Antibody mutations at the interface with TsaE

The target is the tRNA threonylcarbamoyladenosine biosynthesis protein TsaE from a Tissierellia bacterium.

Target sequence: MLAKTLEDTKKIAQMYAEENIPVLALLGEMGSGKTTFAQYYAKALGVEDDVLSPTFSLVREYDTPQGPLYHCDLYRIEDEEELAAMGFEEYFHKGAKLVIEWPQIAQAYLLDAVYLEIKVDEQGHRIFRRQG

Starting antibody Fv, with heavy (H:) and light (L:) chains each numbered sequentially: VH: DVQLQESGPSLVKPSQTLSLTCSVTGDSVTRLDWSWIRKFPGNRLEYMGYVSYKGNPYYNPSLKSRISITRDTSKNQYYLDLNSVTTEDTATYYCANEYFDYWGQGTLVTVSA VL: DIVLTQSPATLSVTPGNSVSLSCRASQSVKGLLHWYQQKSHESPRLLIKAASERLSGIPSRFSGSGSGTDFTLSINSVETEDFGMYFCQQLFKMPVTFGGGTKLEIK

Folding the sequences together gives this model.
């Protein structure tokens, strides 16, 4: 799907939020718009606070009408032992939703995740490609 | 408009506790993680720690449990306490937000007998 | 702790000339490196985040590059207001650490 404007990105995020996806994994290079998509996605799920990528915490929890949303940024994680040590599996509980930036190191936890790839084209537009 | 401002004593005696306040306006101490940083004479910067959006602290191990960072959400403030100070703790102390795009003006604290 | 080594310690330049400031990390910090300017009696000012992302309001003559262990801040056509201290900062591994700084001064 092509997004030429931020409004297009917002509409795509609303579509994903309506699908009721337990785990959404975002693929893309730095600056591709993963955090912007996550912000719109969270708003569509009913999060009232501004959603920003965590700097120090790996996971930031937000309330939605249907349960918690966990926004995860795994950029700093170097191996699966670090994920296990932080208890990452505990976020995959009934009623929770996850949106995960930089999900590659966590593949073992993400077998049933929906993957969404975000690329920037030559004009600066965003291209969203769902895996599966 | 986000602003951070440090306040507290400018002179502390050795062995006492250095206590500083950061007042935040234009943002909430519950929205982000909030940091303390100090700059020694000679331009060396040291990251001291933060208090998280949930109120949980992180402390630089170099401060050997002498440090406490807390907050008061009703006043929209967060605090630094540094125990058992020595002259080596003389520095300019800064508060900063999670993304380091907003800093206070800094406050010089001199530790001297 | 990750050590950030800045070089040179002092850089003398005639206004109008271009300069490059180096920051080297003792281990990879991927792209999580920030650059600051600090003038006398002021707070640090964030110029570049995440190695290359210039903040709003920062003149385009400032640019950052690098990843992993080697990073560069470039200033094209230095202006008189650019003189002061420059620091790098890594946010990849706790604790956050800073470089020792480069003083940019008039030649």
């Amino acid at each position: 799907m092509l997004a030429k404007t931020l409004e297009d990105t917002k509409k795509i995020a609303q579509m994903y939020a309506e699908e009721n996806i337990p785990v959404l994994a975002l693929l893309g290079e730095m600056g591709s718009g993963k955090t912007t998509f996550a912000q719109y996605y969270a708003k569509a799920l009913g999060v009232e606070d501004d959603v920003l990528s965590p700097t120090f915490s790996l996971v930031r929890e937000y309330d939605t009408p249907q349960g918690p949303l966990y926004h995860c940024d795994l950029y700093r994680i170097e191996d699966e032992e670090e994920l296990a040590a932080m208890g990452f599996e505990e976020y995959f509980h009934k009623g929770a939703k996850l949106v995960i930036e930089w999900p590659q190191i966590a593949q073992a936890y993400l077998l049933d995740a929906v993957y969404l790839e975000i690329k920037v084209d030559e004009q600066g537009h965003r291209i969203f490609r769902r895996q599966g | 408009d986000v602003q951070l401002q440090e306040s507290g004593p400018s002179l502390v005696k050795p062995s006492q506790t250095l206590s500083l306040t950061c007042s935040v306006t234009g943002d909430s101490v519950t929205r982000l993680d909030w940091s303390w940083i100090r700059k020694f004479p000679g331009n060396r910067l040291e990251y001291m720690g933060y208090v998280s959006y949930k109120g949980n602290p992180y402390y630089n191990p170099s401060l050997k449990s002498r440090i406490s960072i807390t907050r008061d959400t009703s006043k929209n403030q967060y605090y630094l306490d540094l125990n058992s100070v020595t002259t080596e703790d003389t520095a300019t102390y800064y508060c900063a937000n999670e993304y380091f795009d907003y800093w206070g003006q800094g406050t010089l604290v001199t530790v001297s007998a | 702790d990750i050590v950030l080594t800045q070089s040179p310690a002092t850089l003398s330049v005639t206004p109008g000339n271009s300069v490059s400031l180096s920051c080297r990390a003792s281990q990879s910090v991927k792209g999580l490196l920030h650059w600051y300017q600090q003038k006398s009696h002021e707070s640090p000012r964030l110029l570049i985040k995440a190695a290359s992302e210039r903040l709003s309001g920062i003149p385009s003559r400032f640019s950052g590059s690098g990843s992993g262990t080697d990073f560069t801040l470039s200033i094209n056509s230095v202006e008189t207001e650019d003189f002061g201290m420059y620091f790098c900062q890594q946010l990849f591994k706790m604790p956050v650490t800073f470089g020792g700084g480069t003083k940019l001064e008039i030649k």

All structures and binding effects here are computed, not measured.

H:D33, in CDR-H1, rests against target F56 and forms a salt bridge with target R60 (unprefixed residues are always the target's). Would H:D33E strengthen the binder's grip?

Prediction: No, binding stays roughly where it was, and the starting design remains the running best. The longer glutamate keeps F56 and trades the salt bridge for hydrogen bonds to S57, apparently an even exchange.

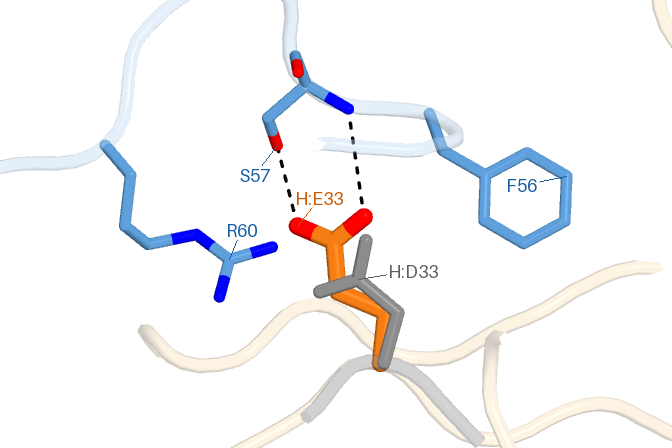
H:D33E beside F56, S57 and R60, with the old side chain gray, the new one orange and target residues blue. Here and below, any dashes link polar atoms that lie close in one sampled model; the text follows the consensus of the predictions, so the two can differ.

In CDR-H3, H:Y99 lies against L52 and hydrogen-bonds to the S53 backbone, while H:F100 joins H:D33 against F56. What happens to binding with H:D33S + H:Y99F + H:F100H?

Prediction: Binding probably deteriorates sharply. H:S33 keeps F56 but loses the R60 salt bridge, H:F99 touches L52 and T55 without bonding to S53, and H:H100 only grazes F56. Any of these losses could be responsible.

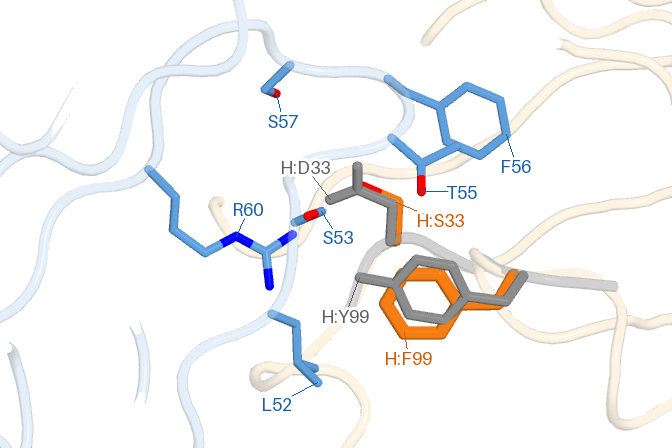
H:Y99F and H:D33S near L52, S53, T55, F56 and R60.

H:S35, in CDR-H1, skims F56. L:G31, in CDR-L1, bonds to Y75 through its backbone, and L:F92, in CDR-L3, leans on R76 and E78. Is H:S35Y + L:G31K + L:F92Q bad news for binding?

Prediction: No, good news: binding rises, and this becomes the running best. L:K31 keeps the backbone bond and reaches M30, L:Q92 bonds to the R76 backbone, and H:Y35 just brushes T55 and F56. F56 gains L:L91 as a neighbour while losing H:D33, H:Y50 and H:E98, and H:Y99 settles against T55. The credit cannot be assigned to one mutation.

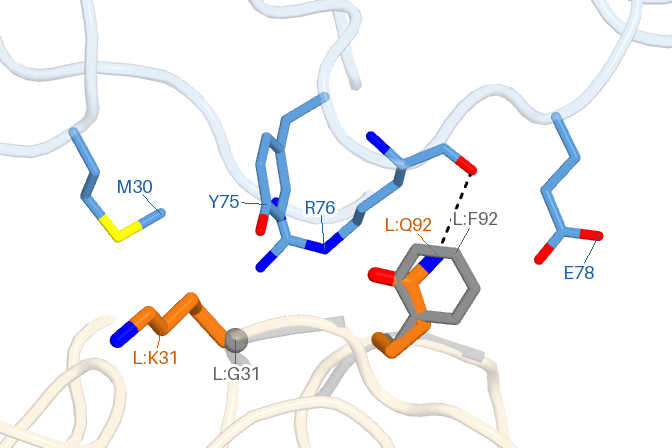
L:F92Q and L:G31K among M30, Y75, R76 and E78.

H:E98, in CDR-H3, sits against T55, hydrogen-bonds to its side chain and backbone, and pairs with the charge of R60. What is the net effect of H:E98S on binding?

Prediction: A large net loss. Serine hardly reaches T55, and the salt bridges from both H:98 and H:D33 to R60 disappear. New contacts nearby, including a bond from H:D33 to T55, do not compensate. Glutamate's length and charge seem to organise this patch.

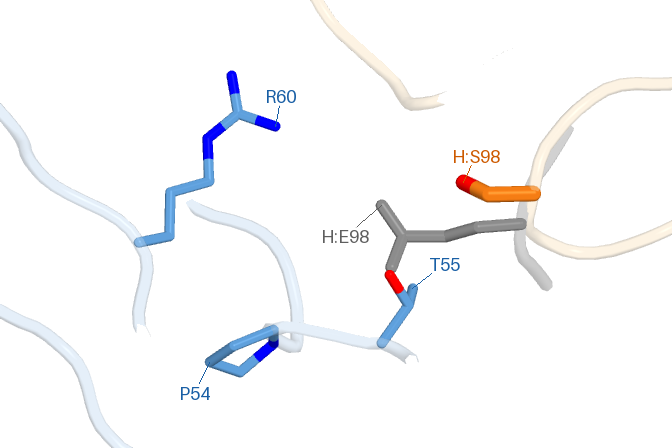
H:E98S with P54, T55 and R60.

Next to H:E98 and its links to T55 and R60, H:Y99 covers L52, S53 and T55, while L:K31 touches M30 and Y75. Is H:E98Y + H:Y99L + L:K31F a weaker or stronger partner for the target?

Prediction: Much weaker, it appears. No reliable binding arrangement emerges, so new contacts cannot be read. Removing the H:98 acid again is a plausible cause, though either other mutation could contribute.

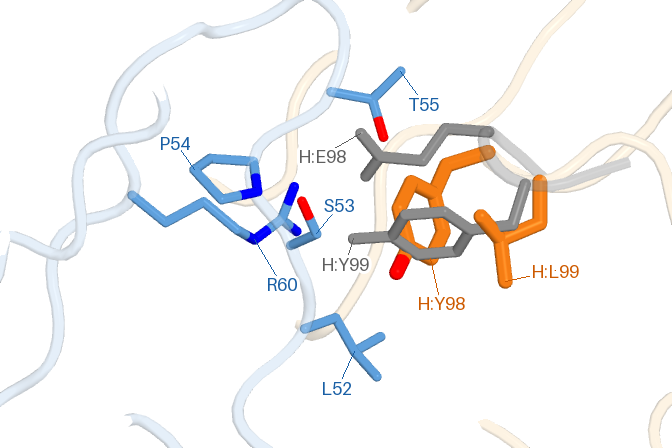
H:E98Y and H:Y99L with L52, S53, P54, T55 and R60.

L:Q92 hydrogen-bonds to the backbone of R76. What verdict would you give L:Q92L?

Prediction: Favourable; binding goes up, and this mutant is the new running best. Leucine gives up the hydrogen bond and nestles against R76. Arginine has a hydrocarbon stretch beneath its charged tip, and nonpolar contact there may be worth more than a bond that water can also supply. The original phenylalanine touched R76 too, but is never compared with leucine in isolation.

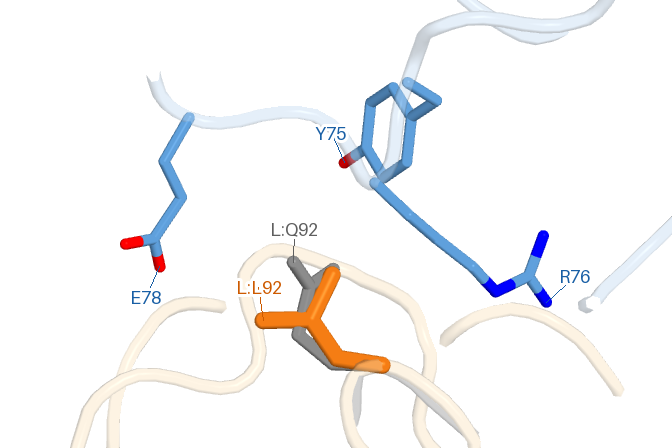
L:Q92L beside Y75, R76 and E78.

In CDR-L1, L:K30 lies along Y75 and bonds to its backbone, and L:K31 contacts M30 and Y75. L:M94, in CDR-L3, rests on F56. Would L:K30R + L:K31D + L:M94R strengthen the grip?

Prediction: No, it weakens the grip greatly. L:R30 keeps the bond but no longer lies along Y75, and L:D31 bonds to Y75 but loses M30. L:R94 still touches F56 and bonds to its backbone, yet brings a positive charge close to R76. Repulsion and lost packing may both matter.

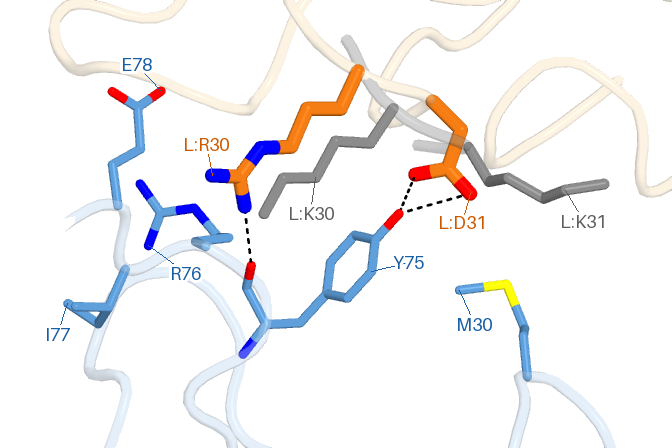
L:K30R and L:K31D near M30, Y75 and R76.

H:Y53, in CDR-H2, fits against S57 and R60 and hydrogen-bonds to the backbones of V59 and E61. What happens to binding with H:Y53K?

Prediction: Binding probably falls steeply. The antibody docks differently, and the lysine finds no lasting partner. A flexible, charged chain seems unable to replace a ring that both packs and positions a hydroxyl at the edge of a strand.

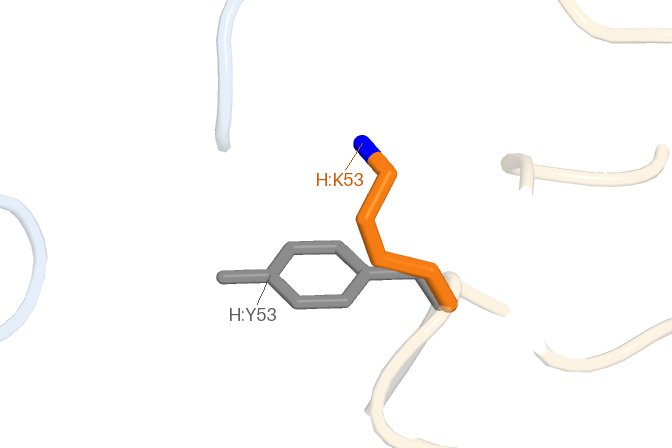
H:Y53K with the earlier binder overlaid on the mutant's pose, and no target residue near enough to draw.

L:K30 lays its side chain along Y75 and donates a hydrogen bond to that residue's backbone. Is L:K30F bad news for binding?

Prediction: Yes, binding suffers badly, and the model cannot place the antibody with confidence. Phenylalanine might stack on a tyrosine, but its side chain cannot donate that bond. Lysine may suit the site because it supplies both packing and bonding, whereas the earlier arginine supplied only the bond.

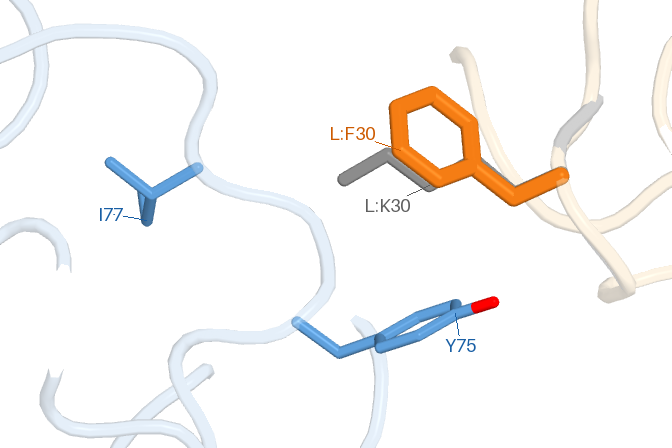
L:K30F overlaid on the earlier design's pose, beside Y75 and I77.

L:M94 is one of the nonpolar CDR-L3 residues that cradle F56. What is the net effect of L:M94Y on binding?

Prediction: A heavy net loss, with no dependable structure for the complex. Taken with the arginine mutant, this suggests that the space beside F56 suits a pliable, uncharged side chain better than a rigid ring or a charge.

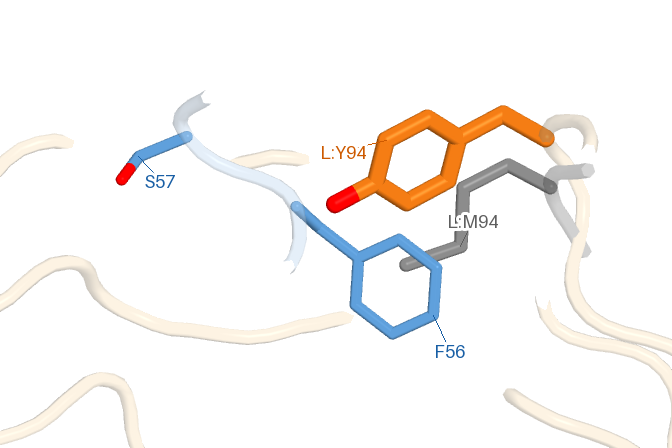
L:M94Y next to F56 and S57.

L:K31 touches M30 with its side chain and bonds to Y75 with its backbone. Is L:K31W a weaker or stronger partner for the target?

Prediction: Far weaker, it appears, and where the antibody sits becomes uncertain. A broad ring may not fit where a slender lysine does, which could also apply to the earlier phenylalanine at L:31.

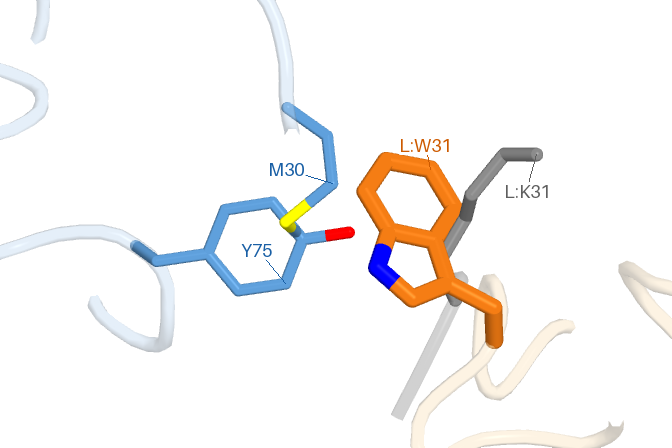
L:K31W with M30 and Y75.

H:Y35 brushes T55 and F56, and H:Y53 spans S57 and V59 to E61. L:L91, in CDR-L3, rests on F56 and bonds to R76 through its backbone. What verdict would you give H:Y35L + H:Y53G + L:L91Y?

Prediction: Strongly unfavourable; binding goes down. H:L35, H:Y50 and H:E98 close in on F56, while L:Y91 shifts to T55 and keeps its R76 bond. However, H:G53 holds nothing steadily, and the bonds from H:R31 to D50 and from L:K31 to Y75 vanish. Losing H:Y53 is a likely contributor, though it is not isolated here.

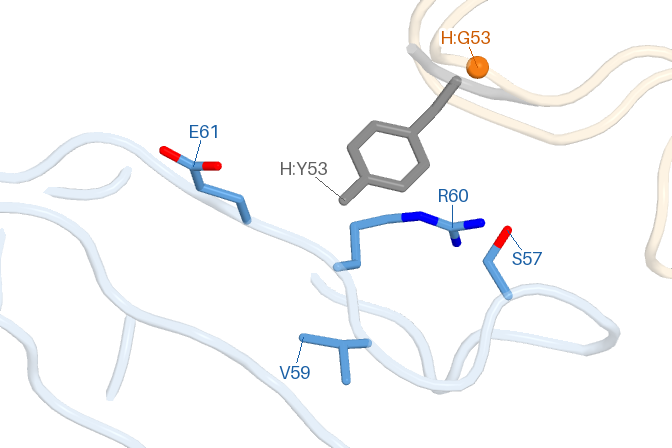
H:Y53G beside S57, V59, R60 and E61.

In the running best, H:Y53 sets its ring against S57 and R60 and bonds to the V59 and E61 backbones. Would H:Y53W strengthen the grip?

Prediction: No, it weakens the grip severely, leaving no trustworthy docking. Tryptophan is aromatic but larger, and it lacks the hydroxyl. Along with lysine and glycine, it points to a need for tyrosine's particular shape and bonding.

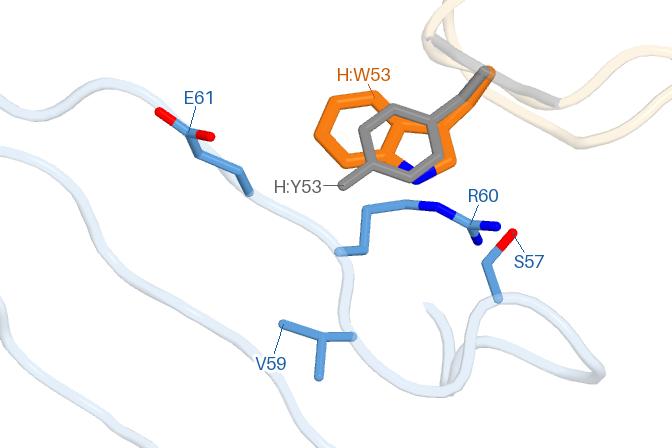
H:Y53W overlaid on the earlier design's pose, near S57, V59, R60 and E61.

L:K31 reaches M30 and holds Y75 by a backbone bond. What happens to binding with L:K31R?

Prediction: Binding probably stays level, so the running best keeps its lysine. Arginine preserves the M30 and Y75 contacts, and H:R31 now touches D49 without evident benefit. Either long, flexible, basic side chain seems to serve at L:31.

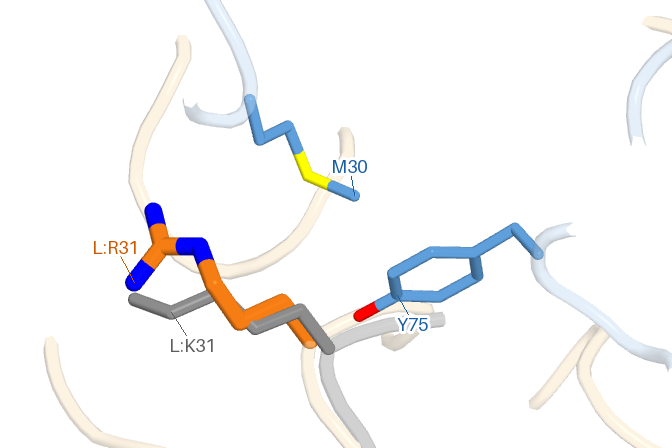
L:K31R with M30 and Y75.

The best design overall carries H:S35Y + L:G31K + L:F92L, the last by way of glutamine. It is predicted to bind far better than the start, with a confidently modelled interface.

Final sequence: VH: DVQLQESGPSLVKPSQTLSLTCSVTGDSVTRLDWYWIRKFPGNRLEYMGYVSYKGNPYYNPSLKSRISITRDTSKNQYYLDLNSVTTEDTATYYCANEYFDYWGQGTLVTVSA VL: DIVLTQSPATLSVTPGNSVSLSCRASQSVKKLLHWYQQKSHESPRLLIKAASERLSGIPSRFSGSGSGTDFTLSINSVETEDFGMYFCQQLLKMPVTFGGGTKLEIK

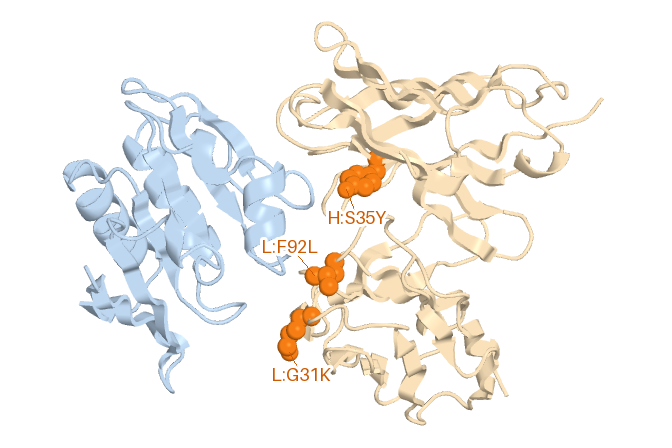
The whole final complex, with the target pale blue, the binder pale orange and side chains that differ from the start as orange spheres.

So what does TsaE want from a binder? On the heavy chain, the predictions favour glutamate at H:98 for T55 and R60, and tyrosine at H:53 for the stretch from S57 to E61. Either acid serves at H:33. H:Y99 bonds to S53 and R60, although it is never changed alone.

On the light chain, they favour lysine at L:30 along Y75, lysine or arginine at L:31 beside M30, and leucine over glutamine at L:92 against R76. Nonpolar L:L91, L:M94 and L:V96 surround F56. Salt bridges from H:K54 to E61 and from L:K93 to E78 and E82 persist in the final model but are untested.

The predictions argue against removing the H:98 acid, replacing H:Y53, or putting aromatic rings at L:30, L:31 or L:94, and more tentatively against a positive charge at L:94, close to R76.